# Reading a minibinder interface on an IrrE N-terminal-like protein

The starting design is a helical minibinder of 81 residues that rests its first and third helices against the target, an IrrE N-terminal-like domain-containing protein from Bacillaceae.

Target sequence: MGFPIYSTTILEDLVTQWYINHRYNNPEDLNIQDIGLESQIFLRCKPMQARFMKVGRFQEIIVDSRLPTIYQREQFFHELCHALRHAGRQTMMPKAFHELQERDARHFTLYASLPAHMINEYTVTSPAIIDQLSRDFKVPRKLCIERLEKIKGRIVPSIKI

Starting binder sequence: SEKDKELKRLFRKLHERLEKGIDSDEELEEAVRLMKQIRKLAEEIGASPDQEDMALFMEDVLFEVAREAGYSDEELEKLLQ

Predicted structure:
């Protein structure tokens, strides 16, 4: 196997389980319109800054139509975290707590756009690994690099007895 | 079931229609027809709580998109009857 064993996070495991339960098993399954629909969130593409909005039961994510679609996908997962976990309360919070929520959203974006149960089928030592991930998952190279760097920091040491 | 799969297809079709926005009466009428098909099929199959929640969500989206296009709630309510 060409992918290391590493210590996943609780949030990572929750995202993986949700995907498996909804039969998202391959990169081509990650249709953000479908994910939005399954989450009862209306996905819009408009020439404006990305955001999540909730009015009563109506929930909307706007991704920025002025950007290439790979960045719109990154924006979608970022705002999805706010929709699922932060529910529009950021502007009423202390600055330090807002920063924690944004860090949470970055971690969620990594896990949701590059899911553990899908990327573990790849050969991490391949010279083309970043290009393969970026192409297959349709996300920016920077996101793929960041995902793999964080995994590298969590690799479980082998103990030979 | 086949009817559960058909209902899911209708949800996706209406969602895709509404993502494009409504720029004419014809586009609104298309969205209304889809919503009516959803209501009818959901009633016929005795929709689950999850399916009912999705139908309510799609109605909320339809009203919001129609309002953005300048239609009143009363106009839309009449079309949905």
């Amino acid at each position: 196997m060409g992918f290391p064993i590493y210590s996943t996070t609780i949030l990572e495991d929750l995202v993986t389980q949700w995907y498996i339960n909804h039969r998202y098993n391959n990169p081509e399954d990650l249709n953000i319109q479908d994910i939005g629909l399954e989450s009862q969130i209306f996905l819009r593409c408009k020439p404006m800054q990305a955001r999540f909005m909730k009015v009563g039961r109506f929930q909307e994510i706007i991704v920025d139509s002025r950007l290439p679609t790979i960045y719109q996908r990154e924006q979608f997962f970022h705002e999805l975290c706010h929709a699922l976990r932060h529910a529009g309360r950021q502007t009423m919070m202390p600055k330090a707590f807002h920063e924690l929520q944004e860090r949470d959203a970055r971690h969620f974006t990594l896990y949701a756009s590059l899911p553990a149960h899908m990327i573990n089928e790849y050969t991490v030592t391949s010279p083309a690994i970043i290009d393969q991930l970026s192409r297959d998952f349709k996300v920016p190279r920077k996101l793929c690099i960041e995902r793999l760097e964080k995994i590298k920091g969590r690799i479980v040491p082998s103990i030979k007895i | 079931s086949e009817k559960d799969k058909e209902l899911k297809r209708l949800f996706r079709k209406l969602h895709e229609r509404l993502e494009k926005g409504i720029d004419s009466d014809e586009e609104l009428e298309e969205a209304v027809r889809l919503m009516k098909q959803i209501r009818k099929l959901a009633e016929e199959i005795g929709a689950s709580p999850d399916q009912e929640d999705m139908a309510l969500f799609m109605e909320d989206v339809l009203f919001e998109v129609a309002r953005e296009a300048g239609y009143s709630d009363e106009e839309l309510e009449k079309l949905l009857q």

The binder's His15, Leu18, Phe57, Val61 and Val65 gather around Phe42 on a target strand. Binder Lys8 and Arg12 form salt bridges with Glu38 and Asp34, respectively, on a neighboring target helix.

Every structure here, like every gain, loss or unchanged result, is a computed estimate rather than a measurement. Each trial mutates the incumbent, the best binder so far.

## 1. Glu68→Tyr

If the binder is given Glu68→Tyr, it is predicted to bind far worse. On helix 3, Glu68 forms salt bridges with target Arg44 and Lys46, despite lying near the target's negative Glu60. Tyrosine yields no reliable bound arrangement, plausibly because a neutral ring cannot replace that charge pairing. Glu68 stays.

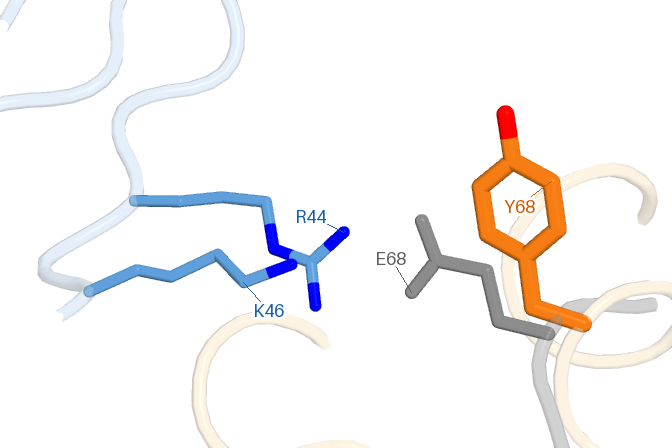
Glu68→Tyr is shown with the old side chain gray, the new one orange, and target Arg44 and Lys46 blue. Only one of the repeated predictions is pictured each time, with dashes for its possible hydrogen bonds; the text goes by what most predictions agree on, which may be fewer bonds.

## 2. Asp60→Lys

Modeling suggests that Asp60→Lys loosens binding relative to the incumbent. Asp60, on helix 3, only grazes target Arg57 and Phe58, and the mutant cannot be placed with confidence. Repulsion between lysine and that arginine is a possible cause. The mutation is dropped.

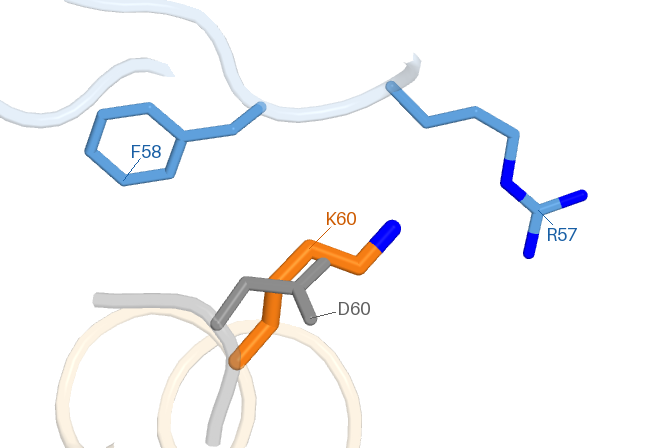
Asp60→Lys is shown beside target Arg57 and Phe58.

## 3. His15→Tyr

With His15→Tyr present, the binder's hold is expected to tighten greatly. Histidine at this helix 1 position rests against target Phe42. Tyrosine keeps that contact, reaches the target's Gln33, Gly36 and Leu37, and hydrogen-bonds to its backbone at Ile41 and Leu43. The larger ring appears to fill the space between helix and strand while its hydroxyl anchors it. This variant becomes the incumbent.

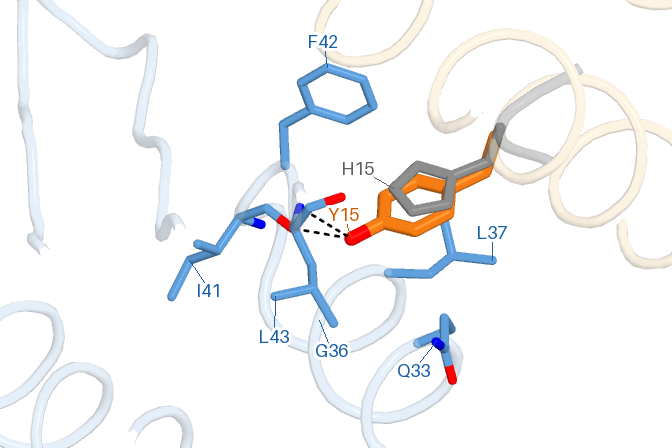
His15→Tyr is shown among target Gln33, Gly36, Leu37, Ile41, Phe42 and Leu43.

## 4. Glu19→Ile

Given Glu19→Ile, the binder is predicted to bind about as well as before. Glu19, on helix 1, lies against target Gln33, while isoleucine touches both that residue and target Phe42. An added hydrophobic contact does not necessarily bring a net benefit, and the incumbent keeps Glu19.

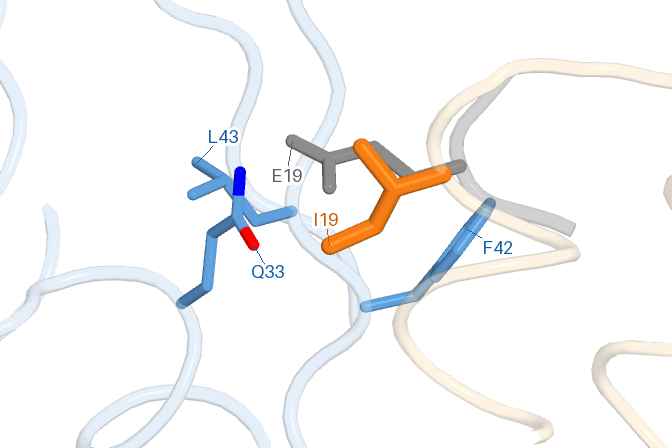
Glu19→Ile is shown with target Gln33, Phe42 and Leu43.

## 5. Met54→Val and Val61→Ala

The modeled complex suggests that Met54→Val with Val61→Ala loosens binding sharply. Both mutations shorten helix 3 side chains. Met54 nestles against target Leu37 and Gln40, which valine scarcely reaches. Ala61 still meets target Phe42 and Phe58, but offers less surface than valine. Thinner packing is the likely cost, though it cannot be divided between the mutations. Neither is kept.

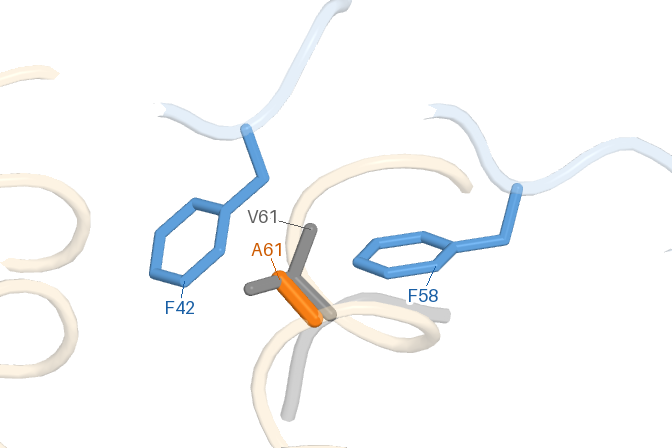
Val61→Ala is shown with target Phe42 and Phe58.

## 6. Lys8→Ile and Phe57→Ala

With Lys8→Ile and Phe57→Ala in place, the predicted hold weakens greatly. The first mutation removes the helix 1 charge that pairs with target Glu38. The second removes a helix 3 ring lying across target Gln40, Ile41 and Phe42. No dependable complex emerges, and either loss could be responsible. The incumbent stands.

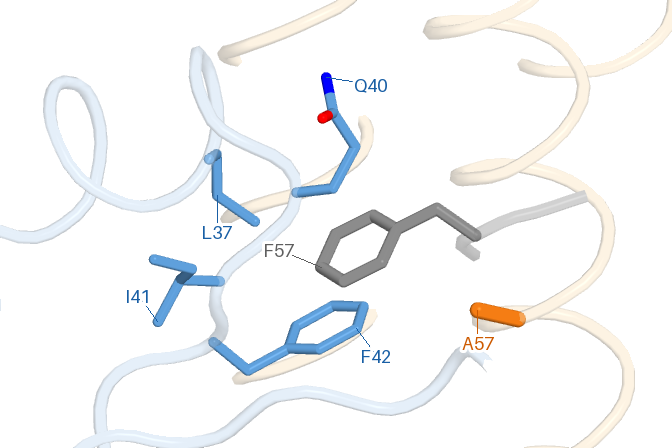
Phe57→Ala is shown beside target Leu37, Gln40, Ile41 and Phe42.

## 7. Val65→Phe

If the binder receives Val65→Phe, it is expected to bind far worse. Val65, on helix 3, sits against target Phe42, whereas the mutant's placement is uncertain. A bulky ring may not fit where the compact valine does, and valine is retained.

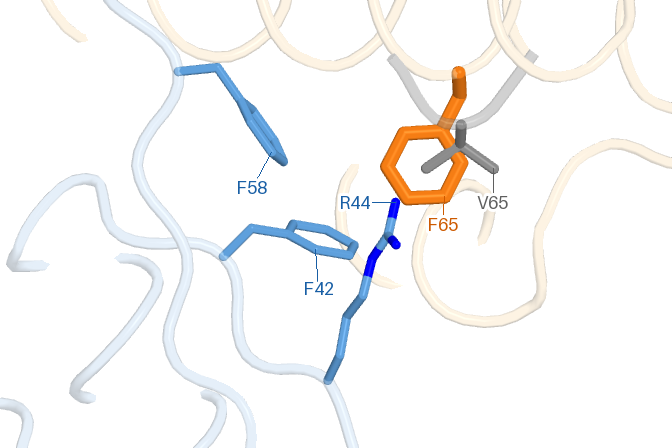
Val65→Phe is shown with target Phe42, Arg44 and Phe58.

## 8. Tyr15→Met

The calculation suggests that Tyr15→Met greatly loosens binding, and it gives no trustworthy bound structure. Methionine is hydrophobic, but it lacks both the flat ring that fits between the target's helix and strand and the hydroxyl that can bond to the target backbone. This supports the idea that the site needs more than a greasy side chain. Tyr15 stays.

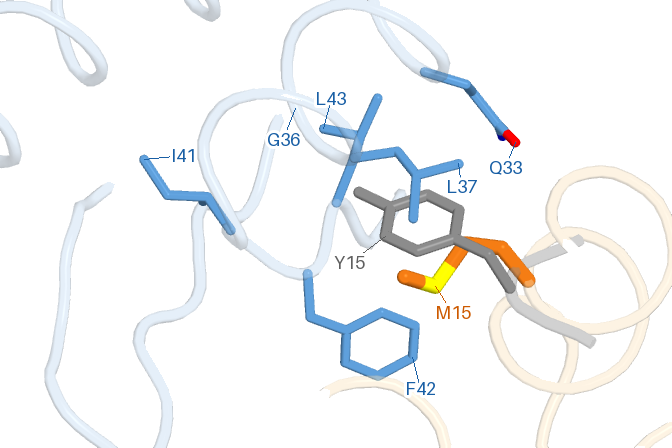
Tyr15→Met is shown among target Gln33, Gly36, Leu37, Ile41, Phe42 and Leu43.

## 9. Glu16→Tyr and Glu64→Val

Provided Glu16→Tyr and Glu64→Val are both present, the hold is predicted to tighten. On helix 1, Glu16 has no lasting target contact, whereas tyrosine hydrogen-bonds to the target's Asn31 and Asp34 and leans on its Gln33. On helix 3, Val64 preserves glutamate's contact with target Phe58. The gain could come from the new bonds, from a nonpolar neighbor for that ring, or from both. The pair is carried forward in the new incumbent.

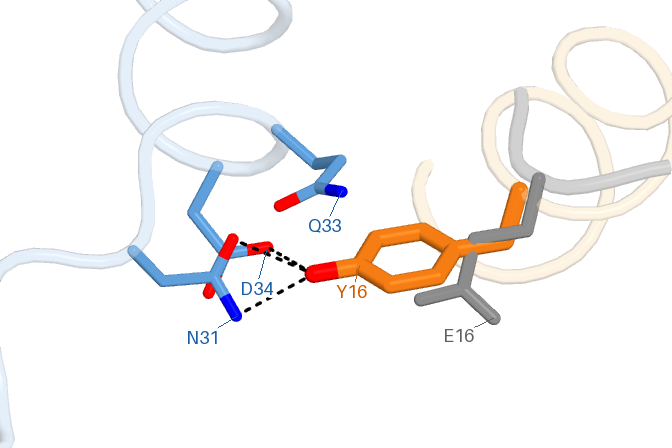
Glu16→Tyr is shown beside target Asn31, Gln33 and Asp34.

## 10. Leu18→Lys and Asp50→Glu

Given Leu18→Lys and Asp50→Glu, the binder is predicted to bind worse. On helix 1, Lys18 keeps leucine's contact with target Phe42 and adds hydrogen bonds to target Gln33 and the backbone of target Leu43. Position 50, on helix 3, only brushes target Gln40 either way.

Elsewhere, binder Phe57 and Asp60 gain packing against target Phe58. Target Phe42 picks up binder Val64 but loses binder Tyr15. That loss, or a charge beside the ring, may outweigh the additions, though neither mutation is tested alone. Both are dropped.

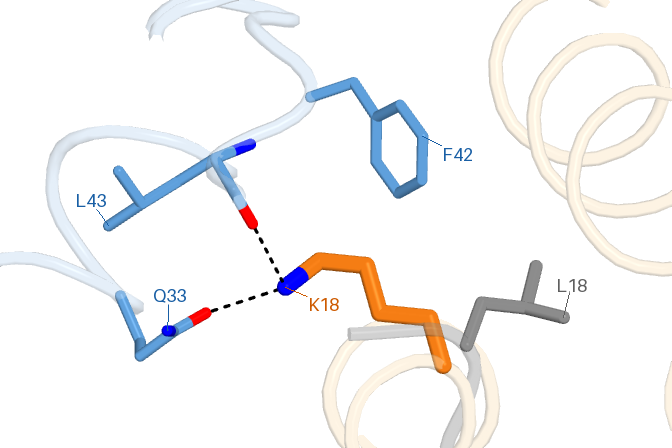
Leu18→Lys is shown with target Gln33, Phe42 and Leu43.

## 11. Val65→Phe

The modeled complex suggests that Val65→Phe, now made in the updated incumbent, loosens binding severely. The ring keeps valine's contact with target Phe42 and also reaches target Arg44. These contacts alone do not explain the decline, although crowding would fit both trials of this mutation. Val65 remains.

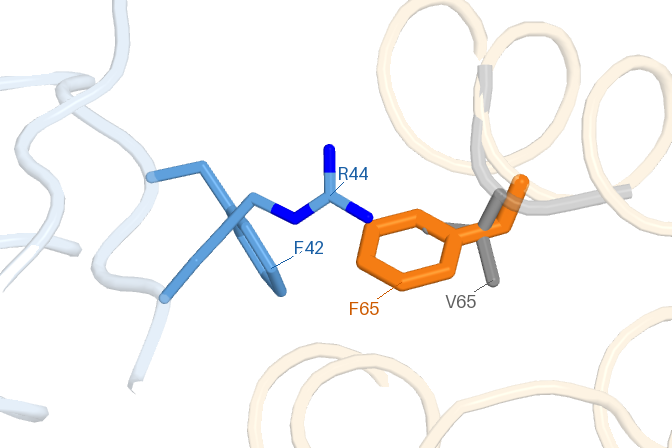
Val65→Phe is shown beside target Phe42 and Arg44.

## 12. Phe57→Lys and Asp60→Met

With Phe57→Lys and Asp60→Met on helix 3, the hold is expected to loosen greatly. In the incumbent, Phe57 covers target Gln40, Ile41 and Phe42, and Asp60 now forms a salt bridge with target Arg57. The mutant has no convincing bound position. Trading aromatic packing for a charge and removing an ion pair could each contribute. Neither mutation is kept.

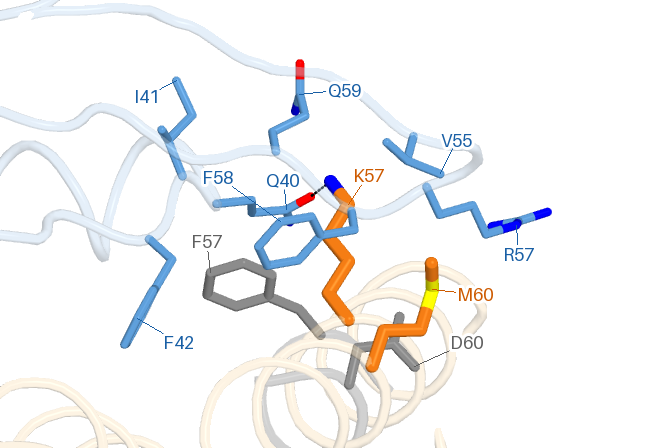
Phe57→Lys and Asp60→Met are shown with target Gln40, Ile41, Phe42, Val55, Arg57, Phe58 and Gln59.

## 13. Leu18→Ile

If the binder takes Leu18→Ile, it is predicted to bind worse. Both side chains touch target Phe42, so the contacts offer no explanation. Isoleucine branches closer to the backbone, which may suit helix 1 or the local packing less well. Leu18 stays.

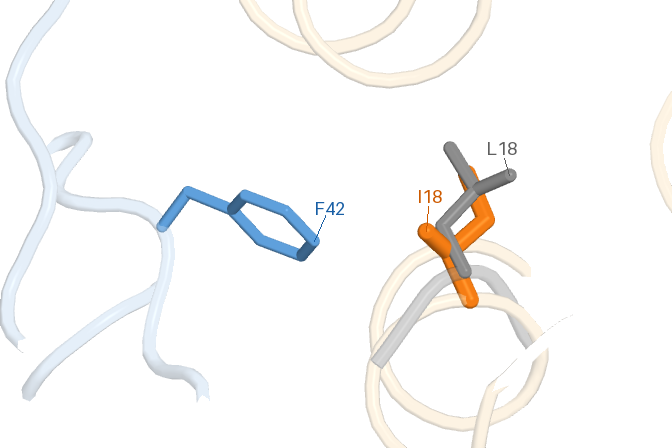
Leu18→Ile is shown next to target Phe42.

## 14. Tyr16→Arg and Val64→Phe

Modeling suggests that Tyr16→Arg with Val64→Phe leaves binding about the same. Arg16 gives up tyrosine's hydrogen bonds and only skims target Asn31, Gln33 and Asp34. Phe64 extends valine's contact with target Phe58 to target Met53 and Glu60, and binder Glu19 gains a backbone hydrogen bond with target Arg44. Gains may offset losses, or both positions may simply be tolerant. The incumbent is unchanged.

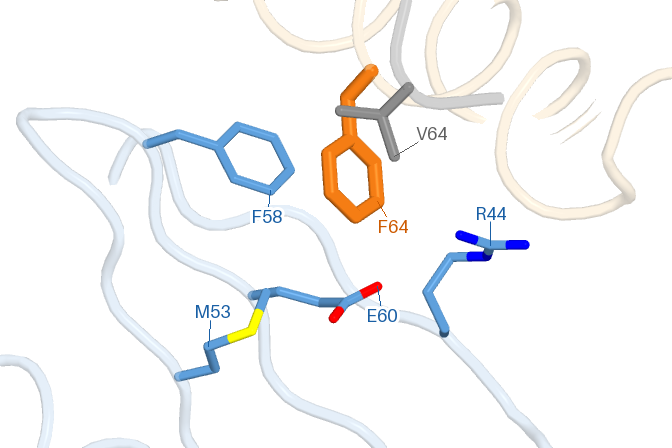
Val64→Phe is shown with target Arg44, Met53, Phe58 and Glu60.

## 15. Tyr16→Arg and Glu19→Gln

With Tyr16→Arg and Glu19→Gln present, the predicted hold stays roughly level. Here Arg16 replaces tyrosine's contacts with a salt bridge to target Asp34. Gln19 trades glutamate's hydrogen bond and packing with target Gln33 for contact with target Phe42 and a hydrogen bond to the backbone of target Leu43. Binder Tyr15 loses touch with target Gln33 and Gly36. The exchanges seem to balance, and neither mutation is adopted.

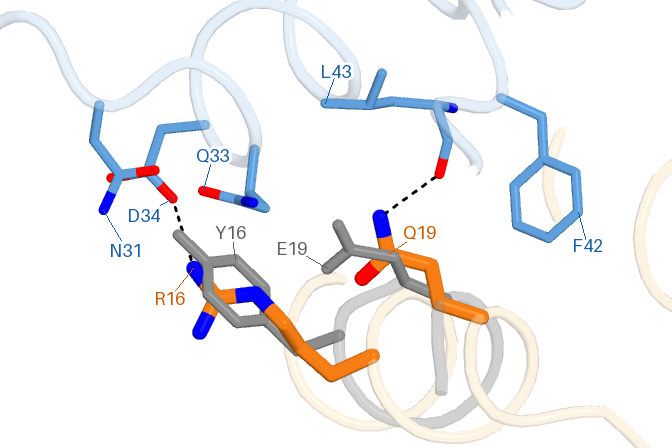
Glu19→Gln and Tyr16→Arg are shown with target Asn31, Gln33, Asp34, Phe42 and Leu43.

## What the target wants from a binder

The best design in the series is the incumbent from trial 9, carrying His15→Tyr, Glu16→Tyr and Glu64→Val. It is predicted to bind far better than the start, and its interface is modeled with confidence.

Final binder sequence: SEKDKELKRLFRKLYYRLEKGIDSDEELEEAVRLMKQIRKLAEEIGASPDQEDMALFMEDVLFVVAREAGYSDEELEKLLQ

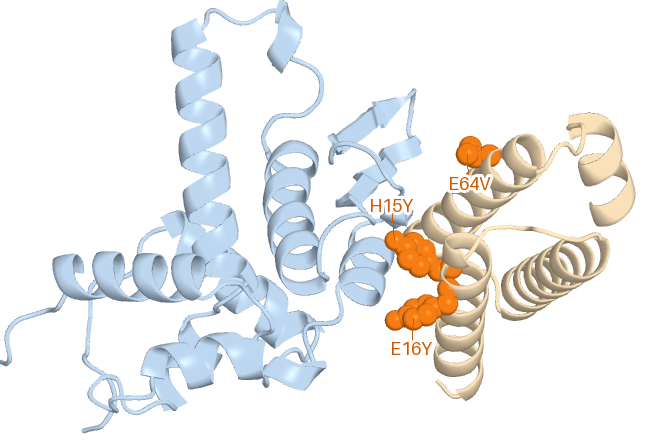
The whole final complex is shown with the target pale blue, the binder pale orange, and side chains that differ from the start as orange spheres.

The predictions favor a closely fitted, largely nonpolar cluster around target Phe42. The clearest preference is for binder Tyr15, which combines ring packing with hydrogen bonds to the target backbone. Binder Leu18 is preferred to isoleucine, and compact Val65 to phenylalanine. The binder's Met54, Phe57 and Val61 also appear worth keeping, though that evidence comes from paired mutations.

Around this cluster, the predictions favor complementary charges: binder Glu68 facing target Arg44 and Lys46, and binder Asp60 facing target Arg57. Binder Arg12 pairs with target Asp34 but is untested. Binder Tyr16 and Val64 help as a pair, yet positions 16, 19 and 64 accept other side chains in the combinations tried.

The changes to avoid are those that shrink, crowd or add charge to the central cluster, and those that remove the acids facing the target's basic residues. Extra contacts alone do not make a design better.